Engineer: A phenylalanine sits in a loop beside the helices of this site on EMB2423, a Streptomyces protein.

The target sequence, possibly one domain, is: MDATVATLIGTTIGTVGGLAGGLFTAFLQNRQARVQLEVEERRRRDDLRREACNAFANAAHQYRMHWWHLNSKLGKGDADRELFDGSAALWTEVTAAHSRAAIAGPTKVAEAADQLLAQLHAMDSAGTEWFSSVESGFQHSVDVLRDELLAARRAVRVGAFASVVRRELGNDGS

The starting minibinder is: MRFSVRAFRYKDASGLDYLIVKVRYGGHEVAIYARLYPDDGRSIDDLAREKAEKAIELLRRRYA

The two are predicted to dock like this:
Amino acid sequence: MDATVATLIGTTIGTVGGLAGGLFTAFLQNRQARVQLEVEERRRRDDLRREACNAFANAAHQYRMHWWHLNSKLGKGDADRELFDGSAALWTEVTAAHSRAAIAGPTKVAEAADQLLAQLHAMDSAGTEWFSSVESGFQHSVDVLRDELLAARRAVRVGAFASVVRRELGNDGS
Amino acid sequence: MRFSVRAFRYKDASGLDYLIVKVRYGGHEVAIYARLYPDDGRSIDDLAREKAEKAIELLRRRYA
């Protein structure tokens, strides 16, 4: 006998008014227990939504840090193929986390996730252009490619996405 | 004087394809890569054109 049934029995012990009053009271208490279960399920869903969004923000941050590391080497003329190839696995993590965050979140969160993904994609495209130019030995006018990557990296707004998540999913610290 | 453009695919260690666009101008050549991500909605032809235009711009700034 679970806590819901025990509560229904305990409440009806004090009822003197007959079977109809007892059954009504038992029915109302069973309904209260179902409402509590519904609140717990909503809380669990909201936690899962926040976790998916946080995972995407973390993946985006790690991807930006990876390109910061690769940028440092590219600035010295070092086209580190191993680091560059490693960015593909990180991108896979970014897109997987994006999909979970966009599916789980409300419309405004999904829109912010799409914006952050587009910013990351622009950063990846600019960085890949610079990497390929350095690796192929073309050193002329590469300051244009460097400046485009640096601008694209600055345009990645992980904090803006995080702010939308806090506002839309409402946690204790919003 | 003319720009010669070639494009071909190369698979990286993670199994994702690159599009490699090489542009030649006289005796000079630049290669620009684009990763072919599954979530990218752009056609390969459009991507190749975009990267060729980038490579042409780099060569033009130096040798034009």

Where do they meet?

Analyst: That phenylalanine is the target's F138. The binder's third strand runs past it and target S132, while the binder's helix reaches target E129 and L145. Every structure and binding outcome here is computed, not measured.

Engineer: What does E29R+Y33F do to the third strand? E29 grazes target F138, while Y33 rests against target F131 and S132 and hydrogen-bonds to E135.

Analyst: Predicted affinity is far lower, with no reliable pose. One edit reverses a charge and the other removes a hydroxyl, but their effects cannot be separated.

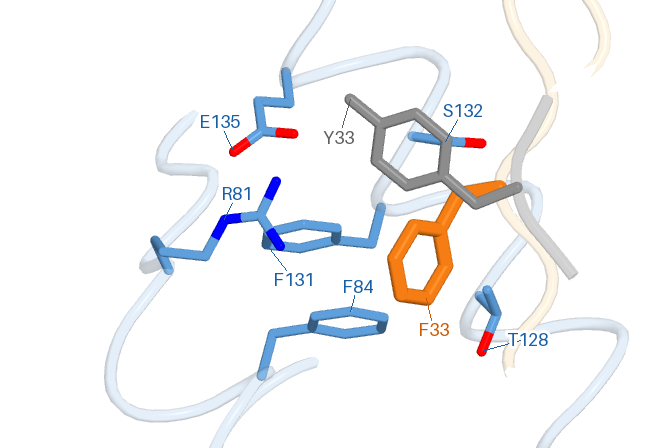
Y33F is overlaid on the earlier pose near target F131, S132 and E135, with the old side chain gray, the new orange and target residues blue. These views use one predicted model apiece and draw its polar contacts as dashes; the text goes by what most predictions agree on, which may be fewer bonds.

Engineer: And Y33H+Y37W+R42T+L59V? Y37 contacts target W91, H121 and D124, R42 brushes target H121, and L59 meets target F138.

Analyst: This is predicted to weaken binding greatly, leaving placement uncertain. Tryptophan may fit poorly where tyrosine hydrogen-bonds to target D124, though any of the edits could contribute.

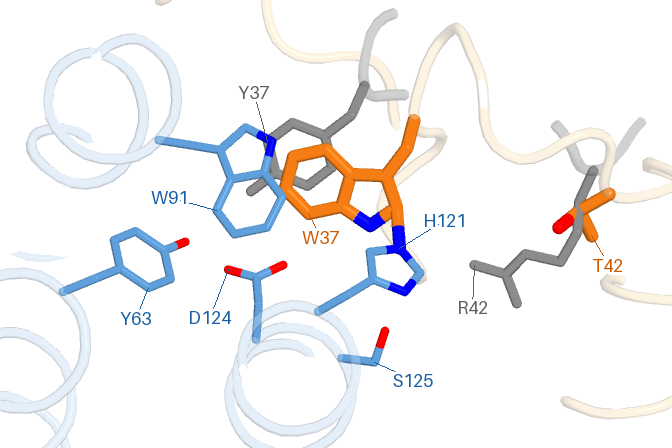
Y37W and R42T appear with target W91, H121 and D124.

Engineer: What about A34V+R35Y+Y37S+K54D? A34 skims target T128, R35 hydrogen-bonds to target S87 and the F84 backbone, and K54 forms salt bridges with target E129 and E148.

Analyst: The set is computed to be highly unfavorable, without a dependable pose. Putting aspartate opposite those glutamates plausibly turns attraction into repulsion.

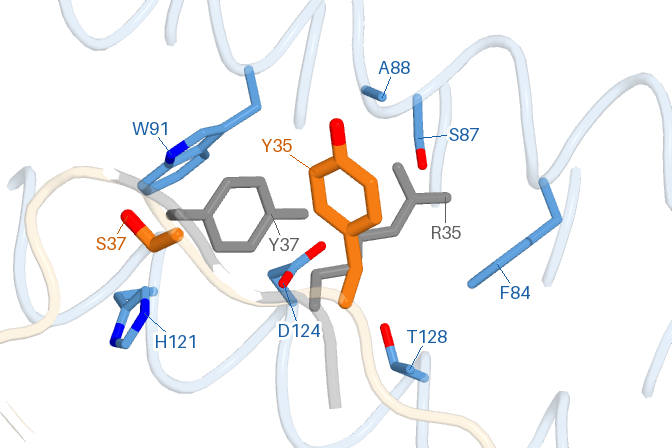
R35Y and Y37S are overlaid on the earlier pose near target F84, S87, W91 and D124.

Engineer: How does Y33P+R35K fare? Y33 has a backbone hydrogen bond to target S132, and R35 lies against target F84 and A88.

Analyst: Predicted affinity is much lower, and the contacts are unresolved. Proline lacks an amide hydrogen and often distorts strands, so it may disrupt that backbone bond.

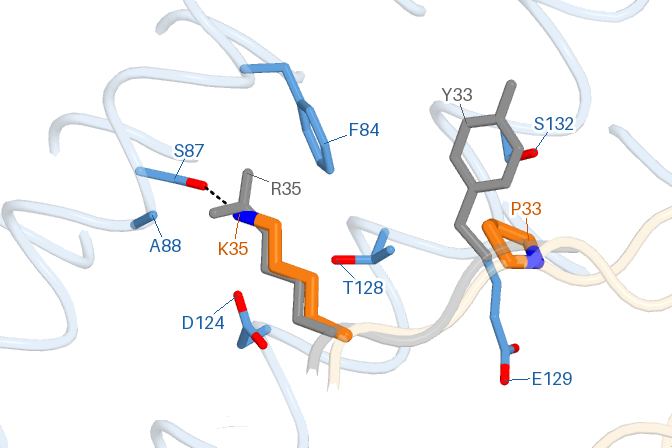
Y33P and R35K appear with target F84, S87 and S132.

Engineer: Take Y18L+L58I. On the second strand, Y18 hydrogen-bonds to target R81 and touches F84. On the helix, L58 meets target F138, S141 and L145.

Analyst: The pair is predicted to weaken binding, and no trustworthy pose emerges. Losing the tyrosine could matter, as could putting a beta-branched residue in a helix.

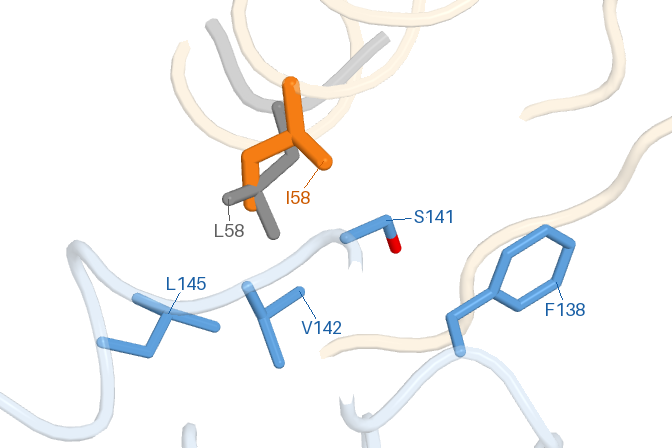
L58I appears with target F138, S141 and L145.

Engineer: And I32V+E50K? I32 leans on target E129, and E50 puts a like charge near it.

Analyst: Predicted affinity is lower, with placement unclear. Lysine should relieve the repulsion, so that alone does not explain the result. Valine may give up useful packing.

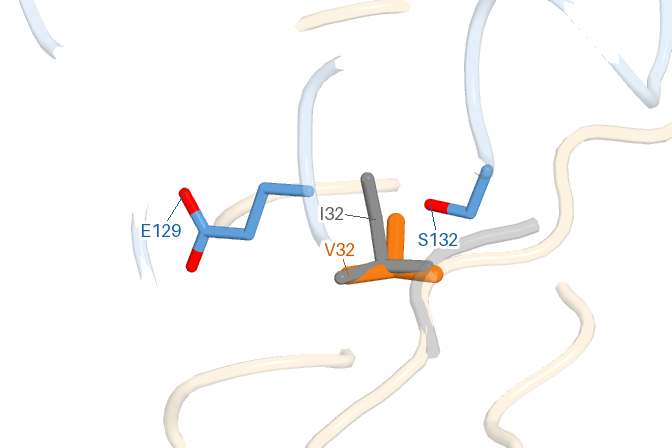
I32V appears with target E129 and S132.

Engineer: What of D39Y, at a loop position with no lasting target contact?

Analyst: Predicted affinity is about the same. The tyrosine only grazes target T95 and L117, probably too lightly to help. The start remains the best design so far.

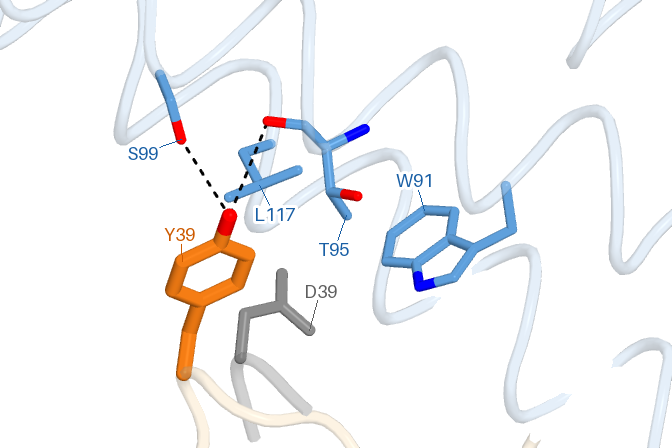
D39Y appears with target T95 and L117.

Engineer: What happens with Y33G+R35K? Y33 contacts target F131, S132 and E135, and R35 contacts target F84, S87 and A88.

Analyst: This is predicted to strengthen binding, and both edits carry forward. G33 keeps the backbone bond to target S132. K35 retains target F84 and S87 and adds a salt bridge to D124. Binder A31 trades its bond to target S132 for one between its backbone and that of S133.

Y33P+R35K differs only at position 33, so glycine is clearly preferred to proline there. It may let the strand settle closer, but the gain over the start belongs to the pair.

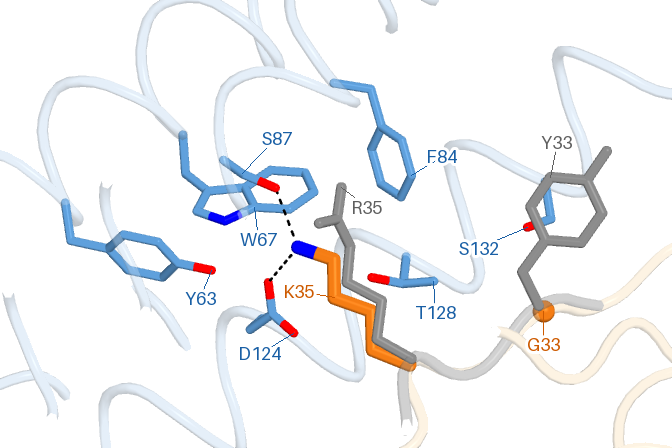
R35K and Y33G appear with target F84, S87, D124 and S132.

Engineer: From there, what about Y18E+I20V+K51R+L58S? Y18 touches target F84, I20 skims target S132, K51 pairs with target E129, and L58 nestles among target F138, S141, V144 and L145.

Analyst: Predicted affinity falls sharply, with no credible pose. Polar replacements at 18 and 58 probably sacrifice nonpolar packing, though neither is tested alone.

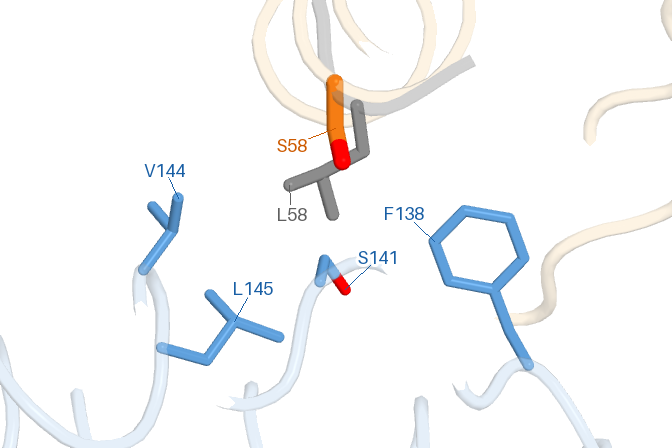
L58S is overlaid on the earlier pose near target F138, V144 and L145.

Engineer: And Y10R+E29G+V30I+I32L? Y10 hydrogen-bonds to target R81, E29 brushes target S136 and F138, V30 meets target S133 and F138, and I32 rests on target E129.

Analyst: Predicted affinity is far higher, making this the best design so far. I30 and L32 both reach target L145, and L32 keeps E129. G29 hardly meets target F138, but binder R24 and A31 now lie against that ring.

This repacking may outweigh the costs: R10 sits near the like charge of target R81, and binder L58, L59 and R62 lose contacts with target L145, F138 and H140, respectively. No single edit can take the credit.

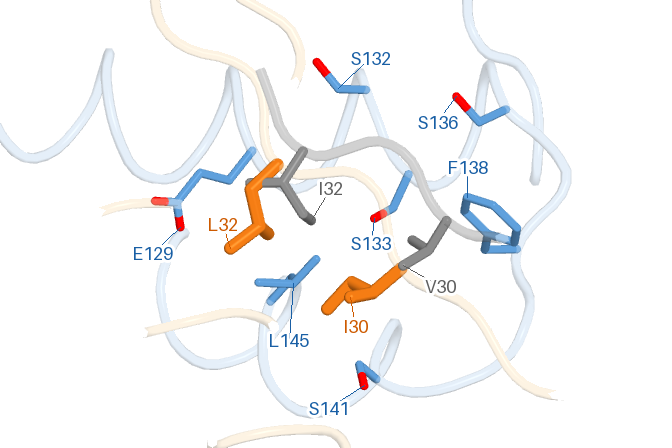
V30I and I32L appear with target E129, F138 and L145.

Engineer: How about Y37E+L58N? Y37 lies against target W91 and hydrogen-bonds to D124, while L58 now touches target V144.

Analyst: They are computed to be very unfavorable, leaving the pose uncertain. Glutamate may repel target D124, and asparagine is a poor partner for a valine.

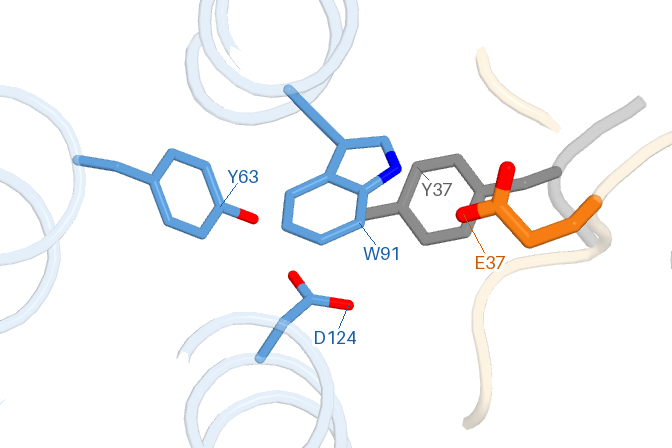
Y37E is overlaid on the earlier pose near target Y63, W91 and D124.

Engineer: What does D12L do? On the first strand, D12 sits against another acid, target D85.

Analyst: It is predicted to strengthen binding and is kept. L12 contacts target F84, the backbone of binder A13 hydrogen-bonds to target D85, and binder Y18 gains a bond to target E135. This lone edit likely works by replacing charge repulsion with nonpolar contact.

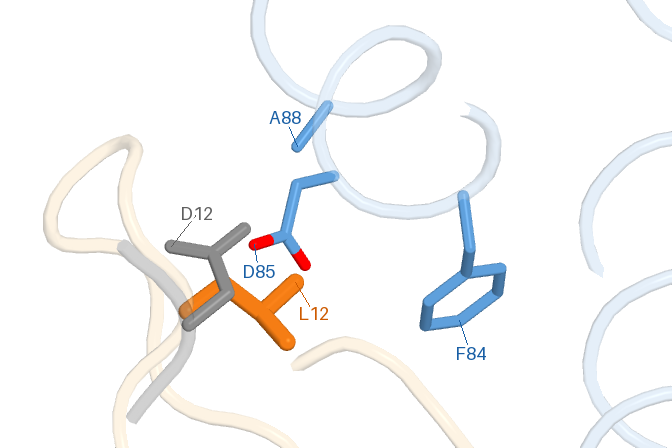
D12L appears with target F84, D85 and A88.

Engineer: And A13K+K22E? A13 has that bond to target D85, and K22 lies along target F138.

Analyst: Predicted binding is essentially unchanged, so neither is kept. K13 only brushes target D85, E22 still meets target F138, and binder I30 picks up target V142. Position 22 may rely on its carbon chain more than its charge, although offsetting effects are possible.

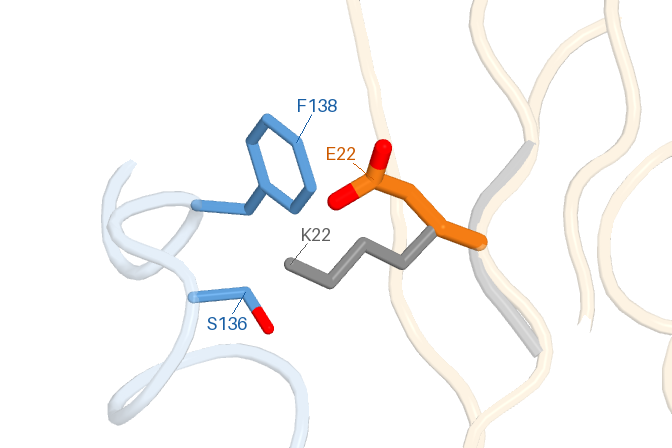
K22E appears with target S136 and F138.

Engineer: What about R10M+A31L? R10, near target R81, forms a salt bridge with target E135. A31 fits against target S132 and F138, with its backbone bonded to S133.

Analyst: The pair is predicted to weaken binding substantially. M10 makes no stable contact. L31 touches target S132, S136 and F138, but the bonds to S133 disappear. Binder Y18 loses target T128, S132 and E135, though binder K51 gains a bond to target S125. Leucine may wedge the strand away, and the missing salt bridge may also count.

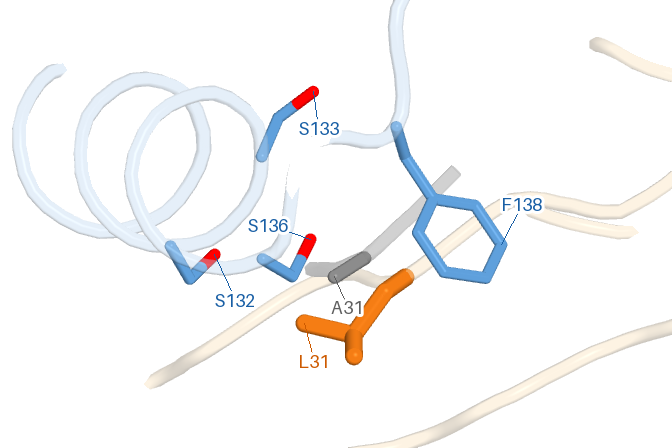
A31L appears with target S132, S133, S136 and F138.

Engineer: And R24V+A31N+G33K+L58Y? R24 and A31 contact target F138, G33 bonds to target S132, and L58 meets target V144.

Analyst: Predicted affinity is far lower, with no convincing placement. Larger side chains at 31 and 33 could crowd the strand's approach, but the other edits cloud that inference.

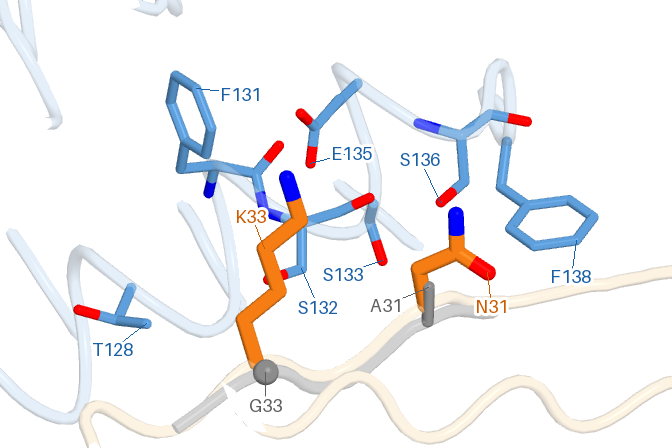
A31N and G33K are overlaid on the earlier pose near target S132, S133 and F138.

Engineer: What of R62K? R62 hydrogen-bonds to the backbone of target H140 and forms a salt bridge with D143.

Analyst: It is computed to be roughly neutral, so arginine stays. K62 keeps the bond to target H140 without the salt bridge, suggesting that the bridge adds little.

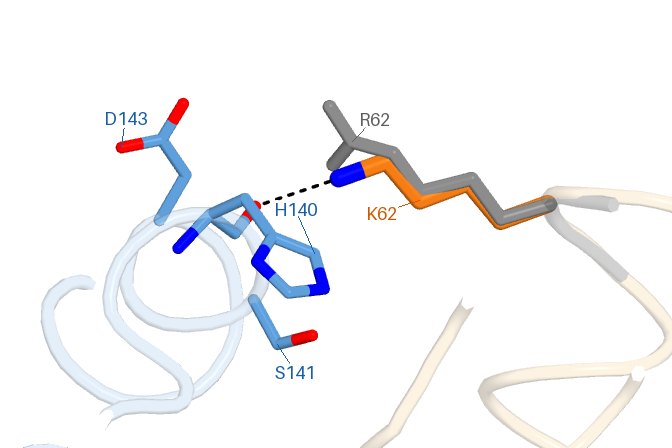
R62K appears with target H140, S141 and D143.

Engineer: Which design is best overall?

Analyst: The one carrying Y10R+D12L+E29G+V30I+I32L+Y33G+R35K. Its predicted affinity is far higher than the start's, and its interface is modelled with confidence.

Its sequence is: MRFSVRAFRRKLASGLDYLIVKVRYGGHGIALGAKLYPDDGRSIDDLAREKAEKAIELLRRRYA

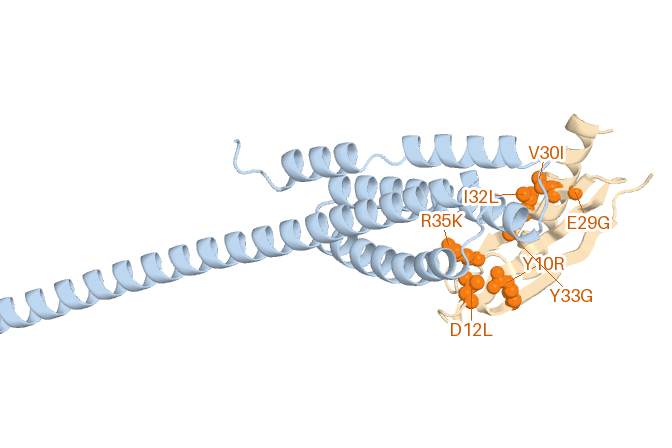
The whole complex shows the target in pale blue, the binder in pale orange and side chains that differ from the start as orange spheres.

Engineer: So what does this target want from a binder?

Analyst: The predictions favor a strand whose backbone bonds to target S132 and S133, with alanine at binder position 31 and glycine at 33. Nonpolar contacts flank it: binder I30 and L32 on target L145, binder L58 on target V144, and binder L12 and Y18 on target F84. Long side chains at binder 22 and 24 lie against target F138.

The target's acids are best met by positive charges or hydrogen-bond donors: binder K35 and Y37 for D124, binder K51 and K54 for E129, and binder R10 and Y18 for E135.

The predictions argue against acids at binder 12, 37 and 54, proline at 33, bulk at 31, and polar replacements for L58. Only the comparisons at 12 and 33 isolate one position, so the rest is inferred from grouped edits.